# Editing a nanobody against an Immunity protein 30 domain-containing protein

The target, an Immunity protein 30 domain-containing protein: MITFRKLIGDINKNQESDQQSPLEVWFESVLDVPIDSLAVEDLCRAIRQKVCIEQLMPRVLAVLTEDPLAGEYYDGELIASLSTLGNGDLKNSKDVFFEIKKIINKIDTSDLDSELKSDVLKISK

The starting nanobody, numbered sequentially along its chain: QLQLVESGGGLVQAGGSMRLSCAASRNIRRRLVGWHRQAPGKQRELVAKIKRRKIFYADSVKGRFTISRDNTKNTVYLQMNSLKVEDTAVYYCAAPQSKSALYYWGQGTQVTVSS

The predicted pose of the binder on its target:
């Protein structure tokens, strides 16, 4: 099972546990979760933090295949997270991201709020 | 921006019922909406939340409170039954902002439960 711990290893042996930020506490909580089993909330956060993007993309594809508007807090949250990625973030994910784009391109945007429409269009051609 | 306006608060006797409304300035049918409350001197706490058909209640209100949504009116309701003095608080409606840990908050509505 692929996990963040296996991909990154021991990130920090700074013994100052009382100095952990909320982001560091969150990351510790998902270090040993199999990436292919990440909950949508954690997947969205990992993408926004740009952690292990290449390894996240198959999980993104699986989630979007079941629900193109997947999100914990709002419909389209996963798409919104993807829209924050830049040109270099996806270099090693071309084939998987092509499949992701196919799903997103089929979404009927006529009933989406303007912010989600913008995110969909940013990812689409 | 999304604006949220709470209404329906007031004074009620213990054991009574009250319904709060949260009117949104834009379509919220695809967005999580939560009711939170803050009693004097206490931290704000989540009471209930709804996203589509998924609903969560805090243990302190389970079985007494019901959250619901009317998408034609862009309004989320909190039906509060069997009210207790400890339910006295300012009740806030909240919805998450996109791509952010921040929330849009309403101004709040006071609920006072007298014995």
């Amino acid at each position: 099972m692929i996990t963040f711990r296996k991909l990154i290893g021991d990130i920090n042996k700074n013994q100052e546990s009382d100095q952990q930020s909320p982001l560091e506490v969150w990351f510790e909580s998902v270090l040993d979760v199999p990436i292919d089993s990440l909950a949508v909330e954690d997947l969205c956060r990992a993408i926004r933090q740009k952690v292990c993007i290449e390894q996240l993309m198959p999980r993104v594809l699986a989630v979007l295949t079941e629900d193109p508007l997947a999100g914990e807090y709002y419909d389209g949250e996963l798409i919104a997270s993807l829209s924050t990625l830049g040109n270099g973030d996806l270099k090693n994910s071309k084939d998987v991201f092509f499949e992701i784009k196919k799903i997103i391109n089929k979404i009927d945007t006529s009933d989406l709020d303007s912010e989600l429409k913008s995110d969909v269009l940013k990812i689409s051609k | 921006q999304l604006q949220l306006v709470e209404s329906g608060g007031g004074l009620v006797q213990a054991g009574g019922s009250m319904r709060l409304s949260c009117a949104a300035s834009r379509n919220i049918r695809r967005r999580l909406v939560g009711w939170h409350r803050q009693a004097p001197g206490k931290q704000r706490e989540l009471v209930a939340k709804i996203k589509r058909r998924k609903i969560f209640y805090a243990d302190s209100v389970k079985g007494r409170f019901t959250i619901s949504r009317d998408n034609t009116k862009n309004t989320v309701y909190l039906q509060m039954n069997s009210l207790k003095v400890e339910d006295t608080a300012v009740y806030y409606c909240a919805a998450p902002q996109s791509k952010s840990a921040l929330y849009y908050w309403g101004q709040g509505t006071q609920v006072t439960v007298s014995s």

Every structure here was predicted, and every judgement of binding was computed from those models rather than measured.

## Design 1: K99W

K99W replaced a lysine in the binder's CDR3 with tryptophan. The parent, here the starting nanobody, could not be placed reliably on the target, so Lys99 had no assignable partners. Predicted affinity decreased relative to the parent. The variant's placement was also uncertain, leaving no contacts to explain the loss, and Lys99 stayed.

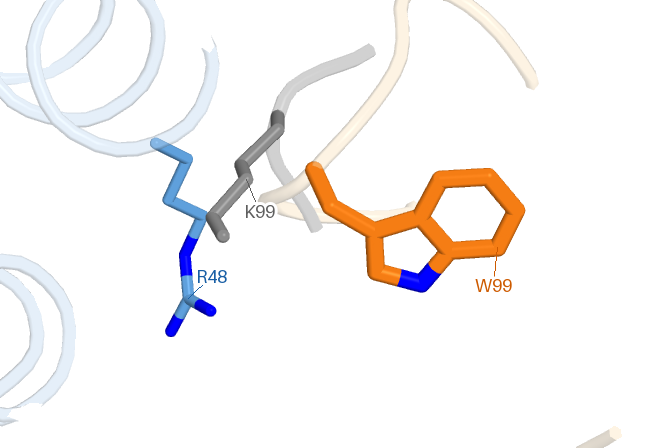
K99W near target Arg48, with the old binder overlaid on the new pose, the old side chain in gray, the new one in orange and the target in blue. The close-ups each come from a single predicted structure, whose polar contacts are dashed; a bond that most other predictions lack is treated as absent in the text.

## Design 2: S98R

S98R put arginine at the neighbouring CDR3 position, where the serine likewise had no dependable contacts. The modelled grip on the target tightened greatly. The nanobody now took up a defined position, with Arg98 lying against target Tyr74 and Glu115 and forming a salt bridge to Asp119. Arginine probably supplied the reach and positive charge that serine lacked for this acidic helical surface. This design became the parent.

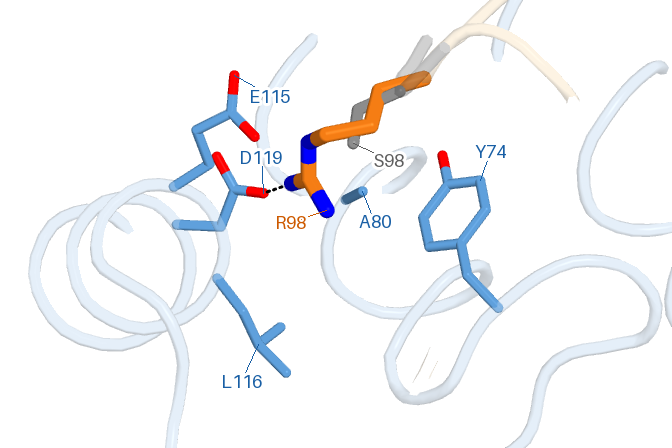
S98R with target Tyr74, Ala80, Glu115, Leu116 and Asp119.

## Design 3: R30Y

R30Y placed tyrosine in CDR1. Binder Arg30 had rested against target Asp75, shared a main-chain hydrogen bond with it, and formed salt bridges to Asp75 and Asp111. The edit was a large setback for predicted binding.

Tyr30 kept the main-chain bond and touched target Asp75 and Leu112, while binder Arg52 gained contact with Asp75. The salt bridges from position 30 were gone, but that need not have been the cause: a rigid ring may simply have fitted poorly between these target loops. The edit was dropped.

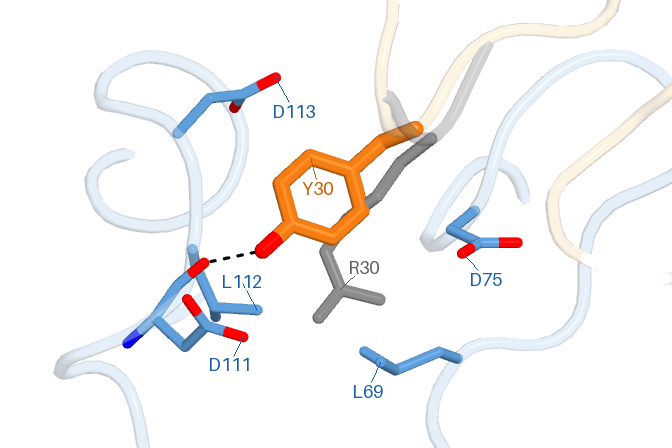
R30Y among target Leu69, Asp75, Asp111, Leu112 and Asp113.

## Design 4: R30W

R30W exchanged the same arginine, the partner of target Asp75 and Asp111, for tryptophan. The substitution sharply reduced computed affinity. Trp30 retained the main-chain bond and spread across target Asp75, Asp111, Leu112 and Asp113. Touching more surface did not help, perhaps because a bulky aromatic ring is a poor neighbour for carboxylates that prefer water or polar partners. Arg30 stayed.

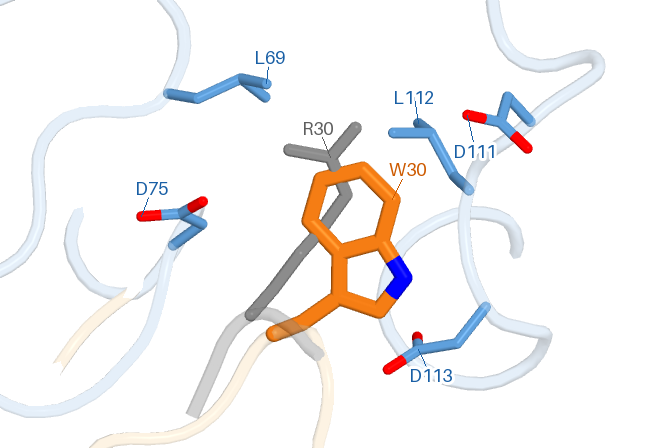
R30W among target Leu69, Asp75, Asp111, Leu112 and Asp113.

## Design 5: Q97S

Q97S shortened a CDR3 glutamine that only grazed target Tyr74. In this variant, the predicted interaction was greatly weakened, and the nanobody could no longer be placed with confidence. So slight a contact does not explain the loss, although Gln97 may have supported the shape of its loop. It was retained.

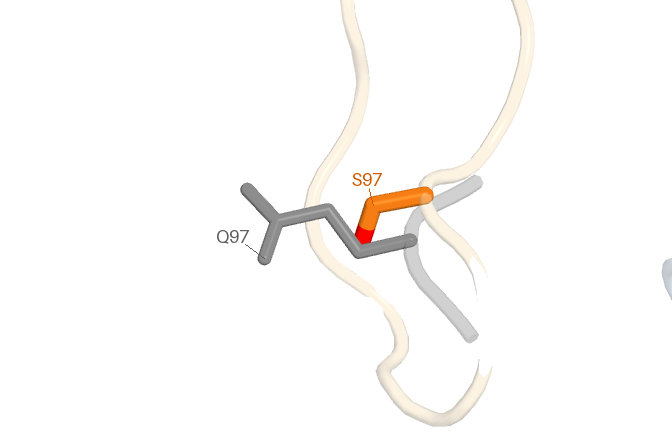
Q97S, with no target residue near enough to be drawn.

## Design 6: R98V

R98V put valine in place of the CDR3 arginine that lay against target Tyr74 and Glu115 and paired with Asp119. The edited nanobody was expected to bind far less strongly. Val98 still touched Tyr74 and Glu115 but offered nothing to Asp119. Binder Arg52 gained a salt bridge to target Asp67 and contact with Asp75, without making up the difference. The charge pair with Asp119 thus seemed central to the value of Arg98, which stayed.

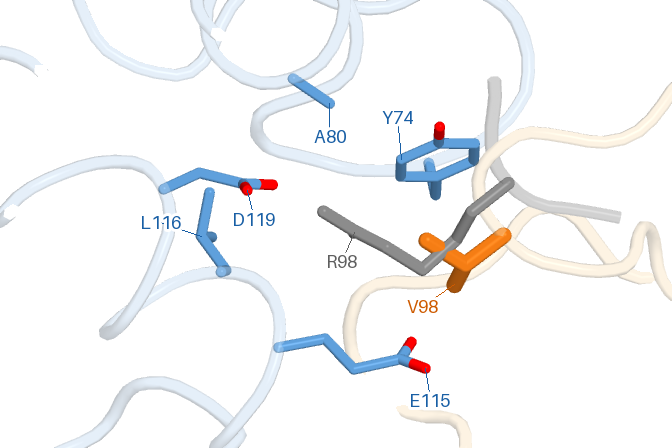
R98V with target Tyr74, Ala80, Glu115, Leu116 and Asp119.

## Design 7: S100T

S100T added a methyl group to a CDR3 serine that just brushed target Arg48. Predicted affinity was maintained at about the parent's level. Thr100 made the same glancing contact, suggesting that the methyl found little to bury or collide with. The parent kept its serine.

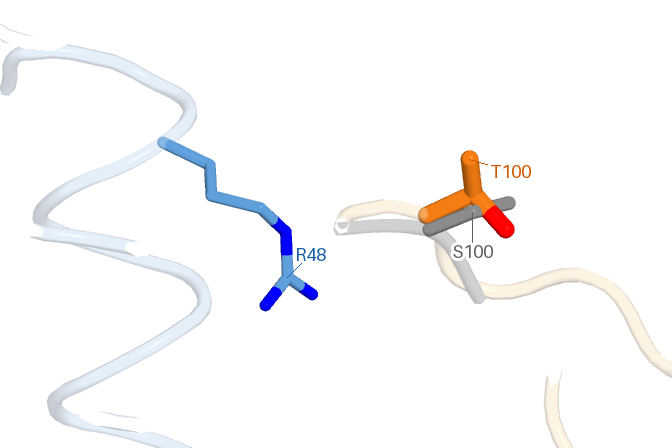
S100T beside target Arg48.

## Design 8: K99R

K99R swapped one positive side chain for another in CDR3. In the parent, Lys99 lay against target Ala80 and Thr84, hydrogen-bonded to Ser83, formed a salt bridge with Asp119 and used its backbone to hydrogen-bond to Tyr74. The modelled grip loosened considerably.

Arg99 preserved the links to Tyr74 and Asp119 but lost those to Ala80, Ser83 and Thr84, and binder Arg31 lost contact with target Tyr74. Charge alone was apparently insufficient, and the broad guanidinium group probably could not settle against the helix as lysine did. The edit was not kept.

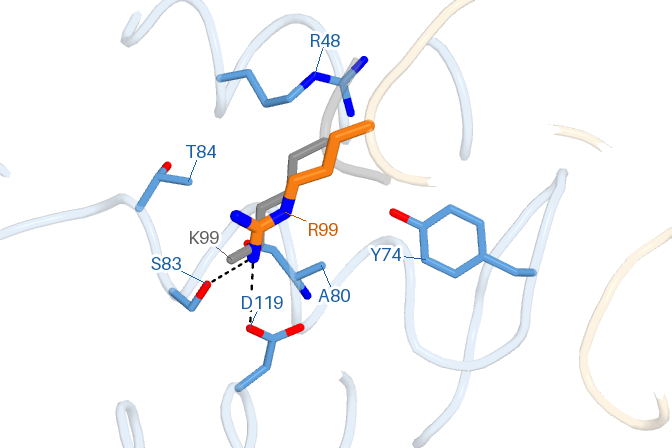
K99R with target Arg48, Tyr74, Ala80, Ser83, Thr84 and Asp119.

## Design 9: R29N

R29N introduced asparagine in CDR1, where Arg29 formed a salt bridge with target Asp111. This was a roughly neutral change for predicted binding. Asn29 had no persistent partner, so the bridge seemed dispensable, possibly because binder Arg30 also paired with Asp111. The parent was unchanged.

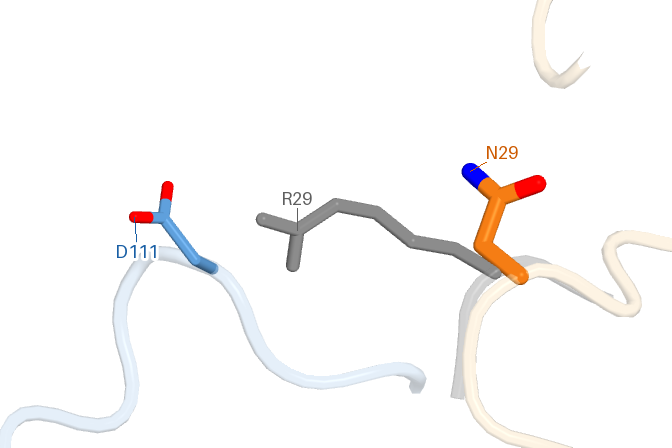
R29N beside target Asp111.

## Design 10: K99F

K99F substituted phenylalanine for the lysine that engaged target Tyr74, Ala80, Ser83, Thr84 and Asp119. The substitution reduced computed affinity. Phe99 leaned on target Arg48, Ala80 and Thr84, but the hydrogen bonds and salt bridge disappeared. Together with K99R, this suggested that the site favored both a close fit and a charged tip. Lysine offered that combination and stayed.

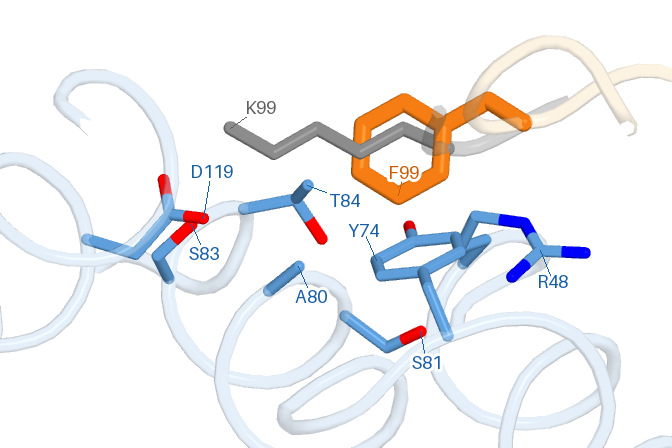
K99F with target Arg48, Tyr74, Ala80, Ser81, Ser83, Thr84 and Asp119.

## Design 11: Y103W

Y103W enlarged a CDR3 aromatic residue that made only marginal contact with target Tyr73. In this variant, the predicted interaction was strengthened. Trp103 settled against Tyr73, and its more hydrophobic ring system probably made a better partner for that side chain. This design, carrying S98R and Y103W, became the parent.

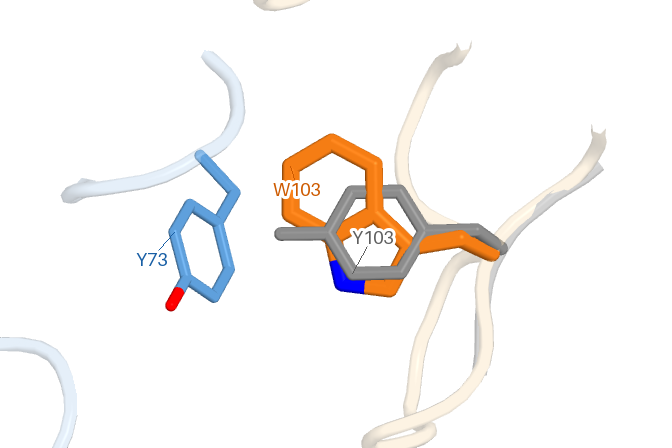
Y103W beside target Tyr73.

## Design 12: I55T

I55T placed threonine in CDR2, at an isoleucine with no lasting contact to the target. The edited nanobody was expected to bind about as strongly as the parent. Thr55 found no steady partner either, consistent with a position outside the interface. The edit was not carried forward.

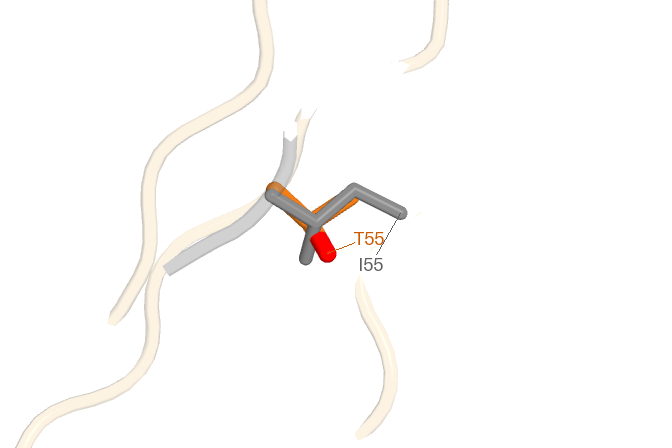
I55T, with no target residue near enough to be drawn.

## Design 13: S100E

S100E brought a negative charge to the CDR3 serine at the fringe of target Arg48. Predicted affinity decreased steeply. Glu100 formed no salt bridge with Arg48, nor any other stable contact, so direct contacts do not explain the result. A carboxylate may have been repelled by the largely acidic site, or may have disturbed binder Arg98 and Lys99. Ser100 stayed.

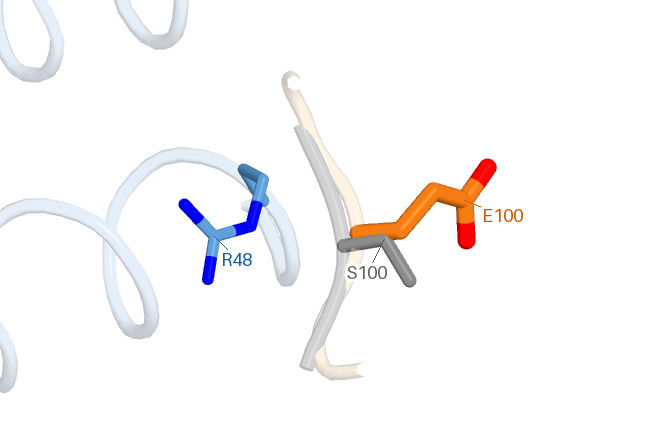
S100E beside target Arg48.

## Design 14: W103F

W103F put a smaller ring in place of the tryptophan resting on target Tyr73. The modelled grip neither tightened nor loosened appreciably. Phe103 still lay against Tyr73; elsewhere, binder Lys51 gained contact with target Asp75, and binder Arg31 lost its salt bridge to target Glu115. A hydrophobic ring without tyrosine's hydroxyl therefore seemed to matter more than ring size. The parent kept Trp103.

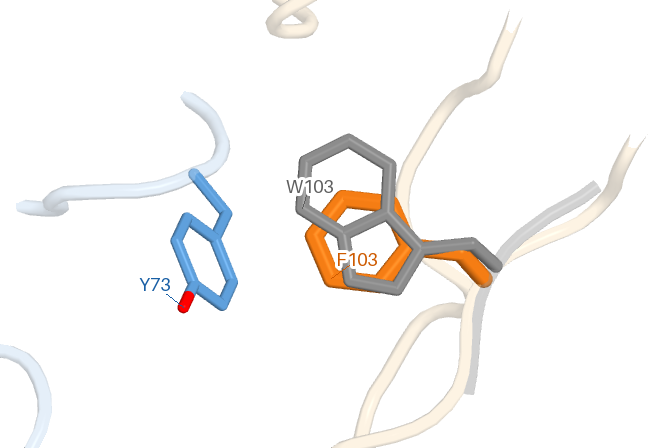
W103F beside target Tyr73.

## Design 15: R30H

R30H placed histidine at the CDR1 arginine that bridged target Asp75 and Asp111. The edit was a setback for predicted binding. His30 lost the salt bridges but stayed against Asp75, keeping the main-chain bond and adding another hydrogen bond, and binder Arg52 also came to touch Asp75. As with tyrosine and tryptophan, a flat, rigid ring may have been awkward here. The edit was dropped.

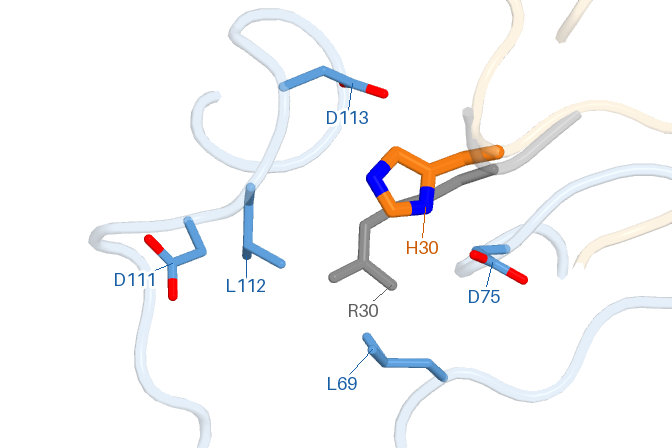
R30H among target Leu69, Asp75, Asp111, Leu112 and Asp113.

## Design 16: R30L

R30L replaced that same partner of target Asp75 and Asp111 with an aliphatic side chain. The substitution was essentially neutral for computed affinity. Leu30 held the main-chain bond and touched target Asp75 and Asp113, while binder Lys51 gained contact with Asp75. Losing the salt bridges cost little, which pointed to shape rather than charge as the trouble with the aromatic variants. Arg30 remained in the parent.

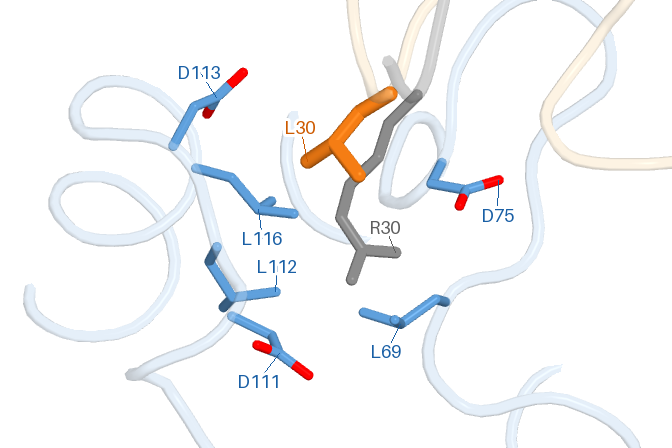
R30L among target Leu69, Asp75, Asp111, Leu112, Asp113 and Leu116.

## Design 17: R98F

R98F set phenylalanine where binder Arg98 met target Tyr74, Glu115 and Asp119. In this variant, the predicted interaction was severely weakened. Phe98 touched target Tyr74, Asp113 and Glu115, but the bridge to Asp119 vanished, as did the one from binder Arg31 to Glu115. New contacts from binder Arg30 to target Leu112, and from binder Arg52 to target Asp67 and Asp75, did not compensate. As with valine, nonpolar contact apparently could not replace the charge pair, and Arg98 stayed.

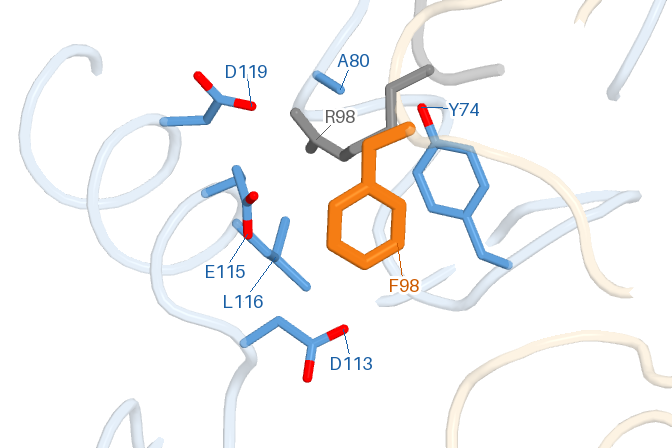
R98F with target Tyr74, Ala80, Asp113, Glu115, Leu116 and Asp119.

## Design 18: R30N

R30N put a short, neutral amide in place of the arginine paired with target Asp75 and Asp111. The edited nanobody was expected to bind about as strongly as before. Asn30 made no salt bridges but remained against Asp75 with the main-chain bond intact. This supported the idea that the position tolerated varied non-aromatic side chains. The parent was retained.

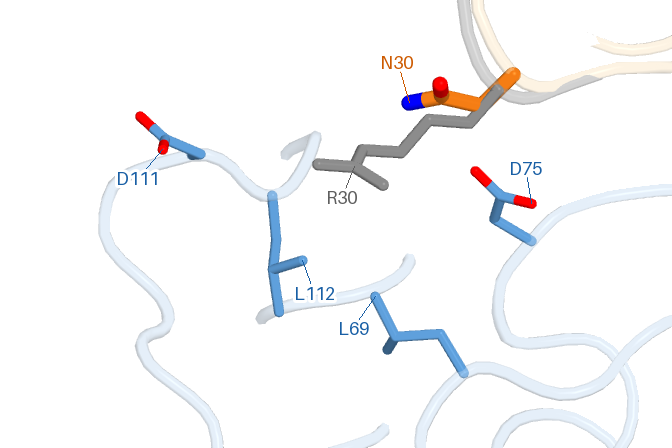
R30N among target Leu69, Asp75, Asp111 and Leu112.

## The final design: S98R and Y103W

The best design overall was Design 11, which carried S98R and Y103W. Its predicted binding was far better than that of the starting nanobody, and its interface was modelled with confidence.

Its sequence: QLQLVESGGGLVQAGGSMRLSCAASRNIRRRLVGWHRQAPGKQRELVAKIKRRKIFYADSVKGRFTISRDNTKNTVYLQMNSLKVEDTAVYYCAAPQRKSALWYWGQGTQVTVSS

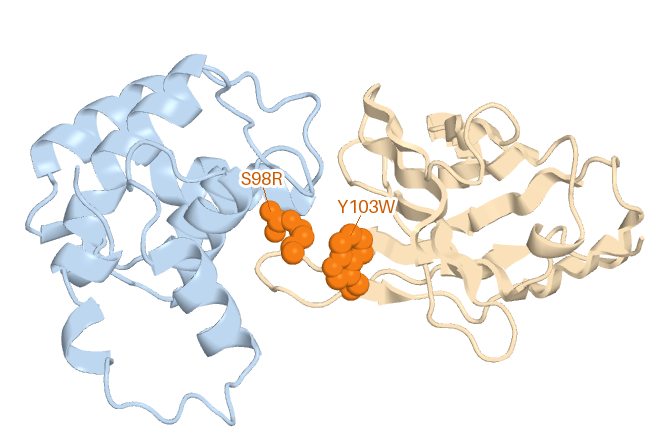
The whole final complex, with the target in pale blue, the binder in pale orange and the side chains changed by S98R and Y103W as orange spheres.

## What this target wants from a binder

The predictions favored a positively charged CDR3 facing target Asp119. Binder position 98 did best with arginine, which reached that carboxylate while lying against target Tyr74 and Glu115. Position 99 did best with lysine, which also fitted against target Ala80, Ser83 and Thr84. At position 103, tryptophan or phenylalanine suited target Tyr73.

The target loop from Gly71 to Asp75 held much of the remaining interface. Binder Arg30 and Leu32 bonded to its main chain, binder Lys51 and Arg52 paired with its Asp75, and binder Arg31 and Pro96 rested on its tyrosines. Of these, only position 30 was varied, and there leucine or asparagine served about as well as arginine. Binder Arg29 and Ile55 also tolerated the replacements tried.

The predictions disfavored aromatic rings at binder position 30, hydrophobic replacements at 98, arginine or aromatics at 99, and glutamate at 100, where a small neutral residue sufficed. They also favored keeping Gln97 over serine, even though it scarcely met the target.